Q: The target is the Rrf2 family transcriptional regulator from the Terrabacteria group.
Target sequence: MISQTAEYALRAVAYLTQHPDEPYPIAVIAEATQVSPSYLAKVMRALSQAGIVRAQRGPAGGFTLAVPPQDLTVFDVVDCVTPVPRIRSCPLGLPEHARELCPLHAQLDAAAARIEESLRKATFADLTRNSMFPERPRTADDTRPPA
Starting binder, a 94-residue minibinder: SYEERRLREDLRELEEILRKFRKYFRRYVRSGGGDERALNLLRFYFFRFLRQARRVMPPEEYEELEAQIDEDSPEFYEESYRHIRRIRRKLLRQ

The two are predicted to dock like this:
Amino acid sequence: MISQTAEYALRAVAYLTQHPDEPYPIAVIAEATQVSPSYLAKVMRALSQAGIVRAQRGPAGGFTLAVPPQDLTVFDVVDCVTPVPRIRSCPLGLPEHARELCPLHAQLDAAAARIEESLRKATFADLTRNSMFPERPRTADDTRPPA
Amino acid sequence: SYEERRLREDLRELEEILRKFRKYFRRYVRSGGGDERALNLLRFYFFRFLRQARRVMPPEEYEELEAQIDEDSPEFYEESYRHIRRIRRKLLRQ
């Protein structure tokens, strides 16, 4: 369940990972990622606050990746723009759930945890090493490169 | 229980993030403040630590701590170290 904001953040980070040599202004990244510049500005602010990208000022300025791709996971990018609170025994939540999650919430939390584990294993070094694309290949054949 | 296992996993992740933060904090200090790459990485692992801590903190406590963080401070590396120690102490106290 990747939100639209998370998808746009992933596109921006993938672009910067593929183009590491110089900073890029929002307008360039917005064009390459097909995200409106105003929406991308919000995304880039969140990424900057998380230490994932750096903003450089001046006429030759723009954004660069602040972290080597081998240290940066898909989870890092998703989590910084779409944080979802996890219910954990509701220690300060609902009084009715003071000690344990109900069975439904436990099943939902376990499903979310499995997704998070998968995202934590996916680094941007892996994505840039062999077949970095403008966007992830479509589902028709996960192993087939785009054109 | 399931909840106890999940909390232990979240705390274990916090300690792993802290290990990474300390690595780049020491590298930056040993460089005399000249290793810009180490500064970028300690900043990254600091905010990763905050996001992980949010998962196990009461929301009001997290918001109060977050309000004290000045990411643009010239003394950010020292302040980040103090913030992490304070957060860790609170979490171990539970």
Nothing here is measured in a lab: the structures are computed, and each effect is judged by how favorably a structure prediction model rates the interface. The starting design is the first reference. What does R51N do, in the binder's helix 2?

A: Predicted binding is strongly reduced, so the starting design remains the reference. The binder's R51 forms salt bridges with the target's D76 and D79 and lies against D79 and C80. N51 only grazes D79 and C80. The likely reason is charge: asparagine is shorter and neutral, so it cannot form a salt bridge with either aspartate. Nearby, the binder's R48 also loses its hydrogen bond to the backbone of the target's D71.

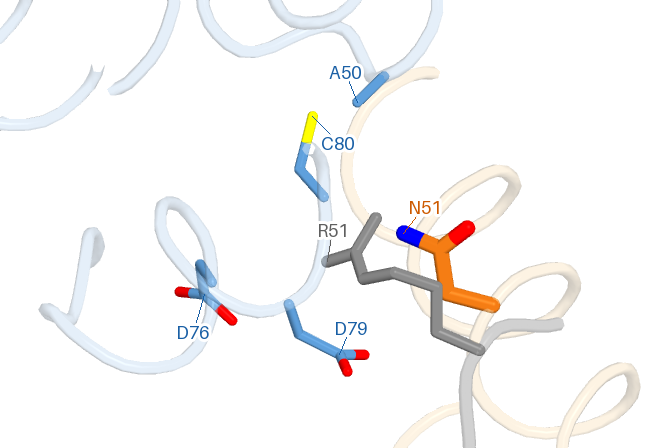
R51N in close-up, with the old side chain in gray, the new one in orange and the target's A50, D76, D79 and C80 in blue. Dashes in these pictures mark polar contacts in a single prediction; the discussion ignores those that don't recur across predictions.

Q: Next is E3L, near the start of helix 1. What changes there?

A: The predicted effect is positive, and this variant becomes the reference, so L3 is carried forward. The binder's E3 rests against the target's E100 and hydrogen-bonds to the backbone of L101. L3 gives up that bond but lies against both residues. A plausible reason is that leucine takes a negative charge away from E100 and offers L101 a greasy partner. The binder's R6 also gains a hydrogen bond to the backbone of the target's I87, while E13 and Q52 lose contacts with R120.

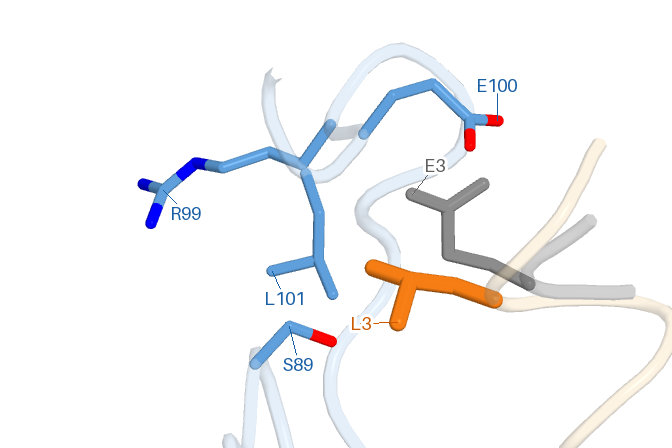
E3L in close-up, with the target's S89, R99, E100 and L101.

Q: With L3 in place, consider N40L in helix 2. Does a greasy side chain matter here?

A: Predicted binding is essentially unchanged, and the reference stays as it is. N40 sits against the target's A66, whereas L40 sits against the target's R54. One modest contact replaces another, which may be why the exchange comes out even. The binder's R6 loses its contact with D109, without a visible penalty overall.

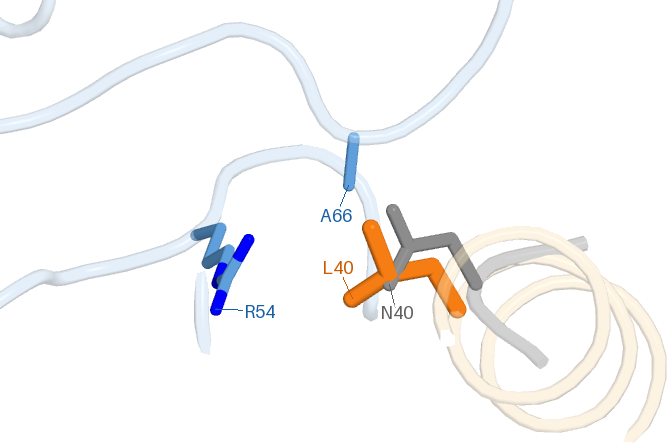
N40L in close-up, with the target's R54 and A66.

Q: What about L91K, in helix 4, where the side chain has no steady contact with the target?

A: Computed binding goes down sharply, and L91 is kept. K91 has no steady target contact either, so the interface does not explain the size of the drop directly. Elsewhere, the binder's R43 loses its contact with G51 and F47 loses its contact with Q49, while R6 and E13 gain contacts with R86 and R120. The cause remains open.

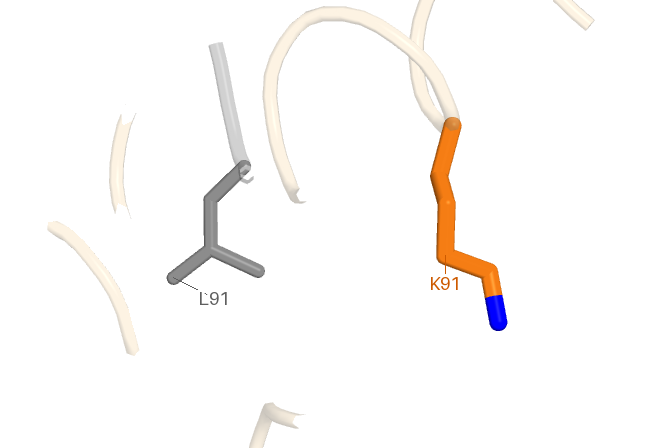
L91K in close-up, with the old binder laid onto the new pose and no target residue close enough to be drawn.

Q: Now E13R, a charge reversal in helix 1. The binder's E13 has a salt bridge with the target's R120, so what does arginine do there?

A: Predicted affinity increases, and R13 joins L3 in the new reference. The bridge to R120 is gone, and R13 instead pairs with the target's E117 while still lying against R120, a residue of like charge. The new pairing with E117 may outweigh that repulsion. Other contacts appear too: the binder's N40 hydrogen-bonds to the target's R54, and Y45 to D71.

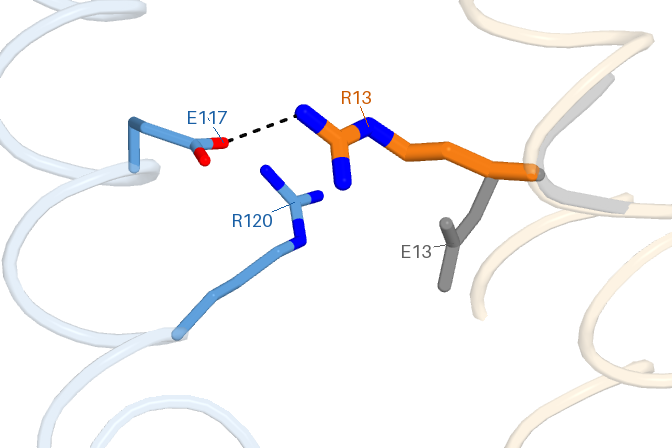
E13R in close-up, with the target's E117 and R120.

Q: Back to position 40, this time with N40Q. How does the longer amide compare?

A: Predicted binding is unchanged, so N40 stays. It hydrogen-bonds to the target's R54 in the current reference, while Q40 merely rests against that residue. Since the bond disappears at no visible cost, it probably contributes little. Leucine was also neutral here, which makes this a tolerant position.

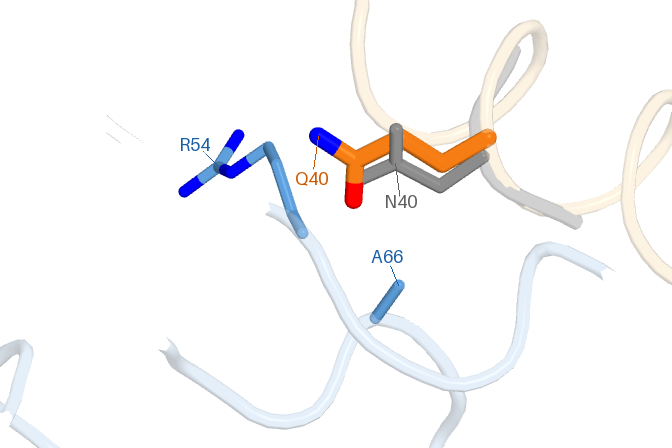
N40Q in close-up, with the target's R54 and A66.

Q: What follows from F44I, in the middle of helix 2?

A: The predicted effect is strongly negative, and F44 is retained. The phenylalanine lies against the target's I52, V67, L72 and D76, but I44 keeps only V67. Isoleucine is just as greasy but smaller and not aromatic, so it probably leaves much of this largely apolar surface uncovered. The binder's Y45 also loses its contacts with D71.

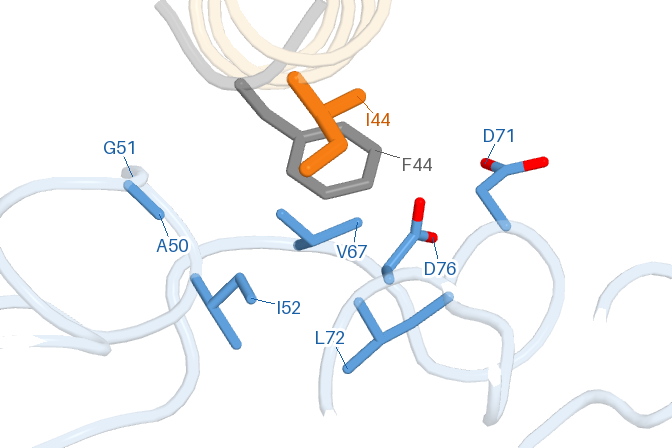
F44I in close-up, with the target's A50, G51, I52, V67, D71, L72 and D76.

Q: And R43I, one residue earlier in the same helix?

A: Computed binding falls by a wide margin, and R43 stays. In the reference, R43 sits against the target's G51. For I43 the prediction does not settle on a reliable placement of the binder, so there are no new contacts to compare. The loss is clear, but its mechanism is not.

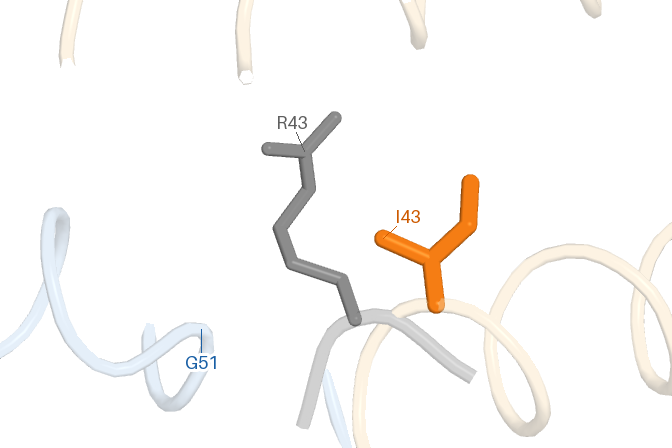
R43I in close-up, with the variant laid onto the earlier design's pose and the target's G51 shown.

Q: Consider E71H, in a loop of the binder at the edge of the interface.

A: This substitution leaves predicted binding about where it was, and the reference is kept. E71 only brushes the target's Q49, while H71 rests against it more firmly, as does the binder's F47. N40 loses its hydrogen bond to the target's R54. These small shifts seem to add up to nothing noticeable.

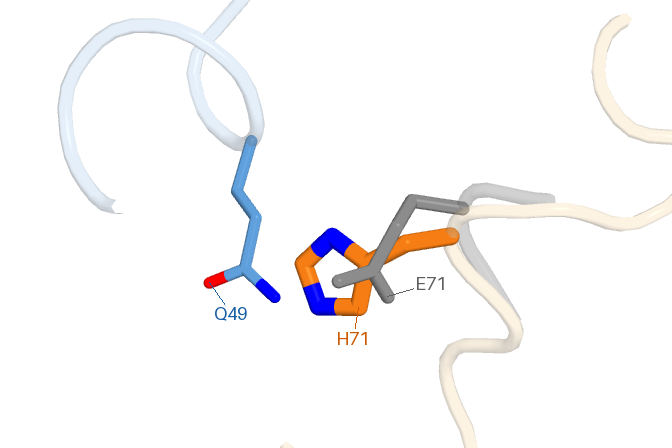
E71H in close-up, with the target's Q49.

Q: Position 13 again: what does R13V do to the arginine now in the reference?

A: Predicted affinity decreases, a plain loss rather than a drastic one, and R13 stays. V13 drops the salt bridge with the target's E117 and only skims R120. Valine is short and uncharged, so it cannot replace that pairing. The binder's R6 also loses its contact with D109, and Y45 its contacts with D71, so the loss may not be purely local.

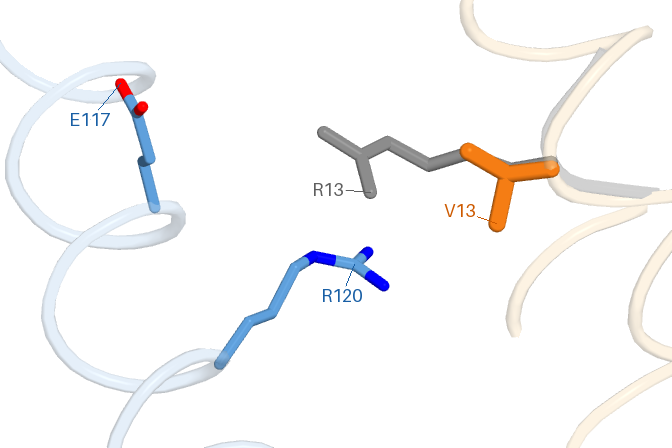
R13V in close-up, with the target's E117 and R120.

Q: How does F47T fare, where a small polar residue replaces an aromatic one in helix 2?

A: Predicted binding drops heavily, and F47 is kept. Both side chains touch the target's A50, so that contact alone does not account for the result. Threonine is smaller and more polar, and probably fills the space less well. In addition, the binder's Y45 and R48 both lose their hydrogen bonds to D71.

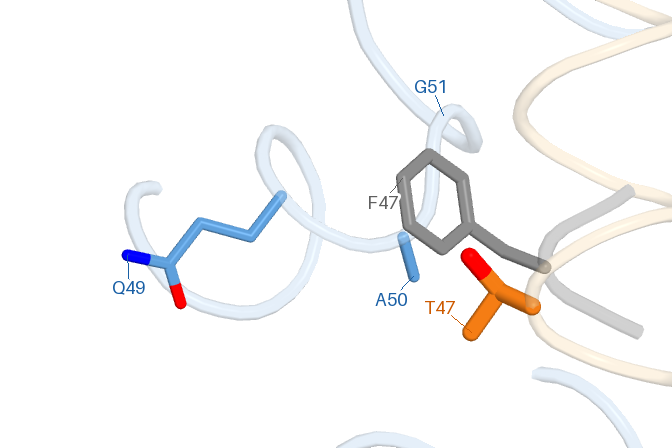
F47T in close-up, with the target's Q49, A50 and G51.

Q: What about E36D, which keeps the charge but shortens the side chain in helix 2?

A: No real change in computed binding, and the reference stands. E36 only grazes the target's R54 in the current reference, and D36 has no steady contact at all. There was little to lose, which fits the flat result.

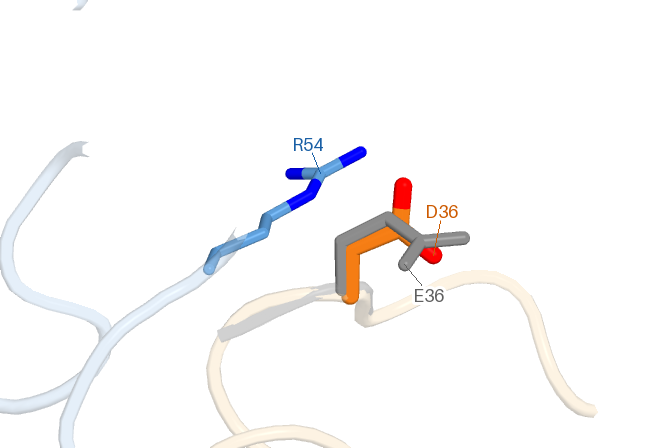
E36D in close-up, with the target's R54.

Q: Next is R54M, in the binder's own helix 2. What happens when this arginine becomes methionine?

A: Predicted binding is reduced, and the binder's R54 remains. In the reference, its backbone hydrogen-bonds to the target's R88. M54 loses that bond and lightly touches V84, P85 and I87, while the whole pose shifts. The binder's R48 gains a salt bridge with D79, but N40 and Y45 lose their hydrogen bonds to the target's R54 and D71. Those lost polar links may explain the decline, though the shift makes it hard to assign.

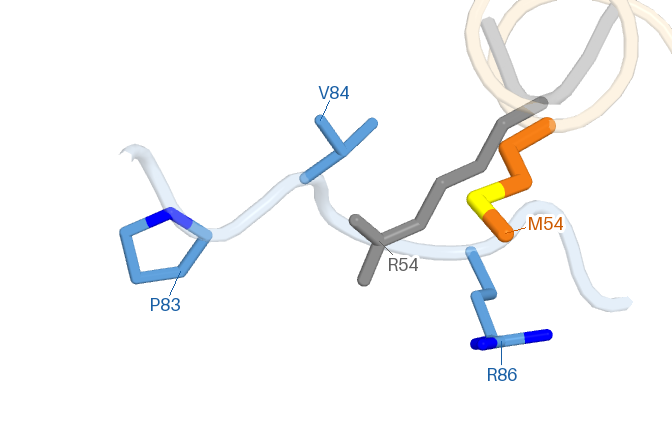
R54M in close-up, with the target's P83, V84 and R86.

Q: Does R54L, another uncharged side chain at that position, behave differently?

A: It does not: the predicted effect is again negative, and the reference is unchanged. L54 barely reaches the target's R88, and the backbone hydrogen bond is lost here too. So are the bonds from N40 to the target's R54 and from Y45 to D71, along with Y2's contact with A106. A new bond from the binder's R51 to the backbone of D79 does not make up for this. The same polar losses accompany both variants, which makes them a reasonable suspect.

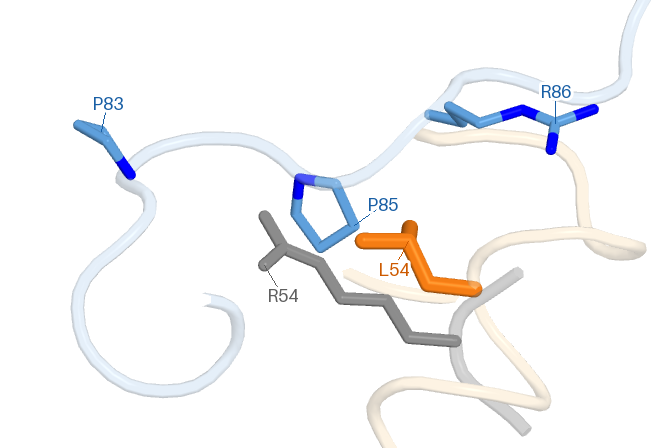
R54L in close-up, with the target's P83, P85 and R86.

Q: Return to the loop with E71P. Does a rigid proline matter there?

A: Predicted binding holds level, and E71 stays. P71 brushes the target's Q49 just as lightly as E71 does. The binder's F47 gains a contact with Q49 while Y45 loses its contacts with D71. A side chain this marginal probably has little influence, in line with the histidine result.

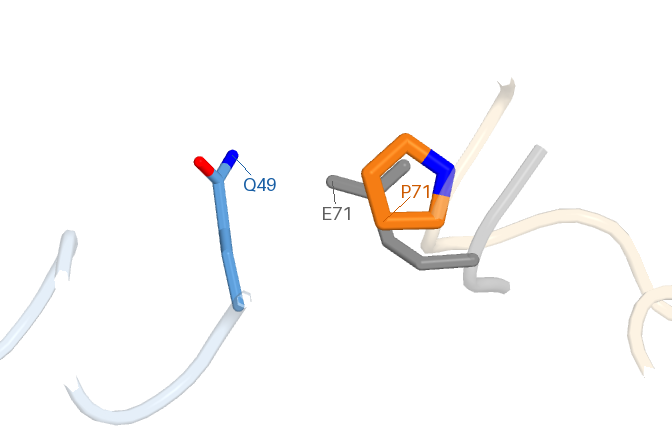
E71P in close-up, with the target's Q49.

Q: And L41K, which puts a charge where leucine lies against the target's V67 and P68?

A: Predicted affinity stays about the same, so L41 is kept. K41 gives up V67 but still rests against P68, and it forms a salt bridge with the target's D71. The new charge pairing may offset the lost greasy contact. Elsewhere, the binder's D10 gains a salt bridge with R86 and N40 loses its hydrogen bond to the target's R54.

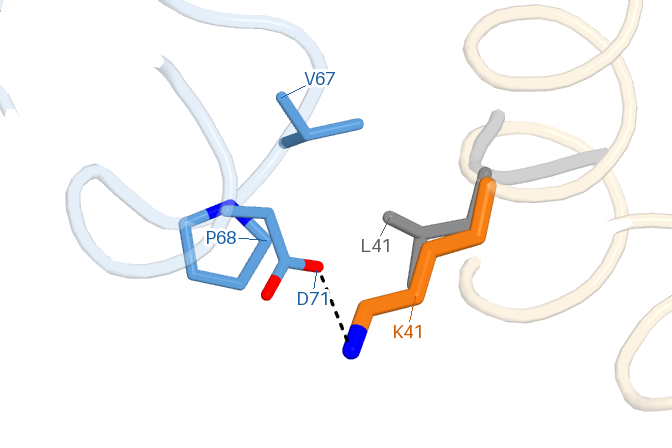
L41K in close-up, with the target's V67, P68 and D71.

Q: Which design is the overall best, and how does it compare with the start?

A: It is the reference carrying E3L and E13R, and its predicted binding is far better than that of the starting design. Its modelled interface is confident, though whether it really binds is unknown.
Final sequence: SYLERRLREDLRRLEEILRKFRKYFRRYVRSGGGDERALNLLRFYFFRFLRQARRVMPPEEYEELEAQIDEDSPEFYEESYRHIRRIRRKLLRQ

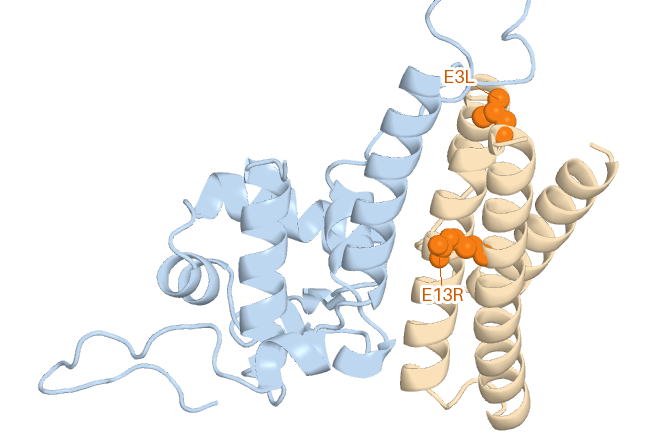
The whole final complex, with the target in pale blue, the binder in pale orange and the changed side chains, L3 and R13, as orange spheres.

Q: What, then, does this target want from a binder?

A: The predictions favor a helix 2 that combines aromatic bulk with positive charge. Position 44 needs a phenylalanine against I52, V67, L72 and D76, since isoleucine covers too little. Position 47 also favors phenylalanine over threonine. Position 51 calls for arginine facing D76 and D79, and a neutral, shorter residue is best avoided. Arginine is favored at 43 over isoleucine, and at 54 over methionine or leucine, though the reasons there are less certain.

On helix 1, the predictions favor leucine over glutamate at position 3, beside E100 and L101. At position 13 they favor arginine, which can pair with E117, over both glutamate and valine. Positions 36, 40, 41 and 71 tolerate the changes tried, so they offer freedom rather than obvious gains. Lysine at 91 is worth avoiding even though that site does not touch the target. The binder's Y2, R6, R48 and R55 also make modelled contacts, but they were never varied, so their importance remains untested.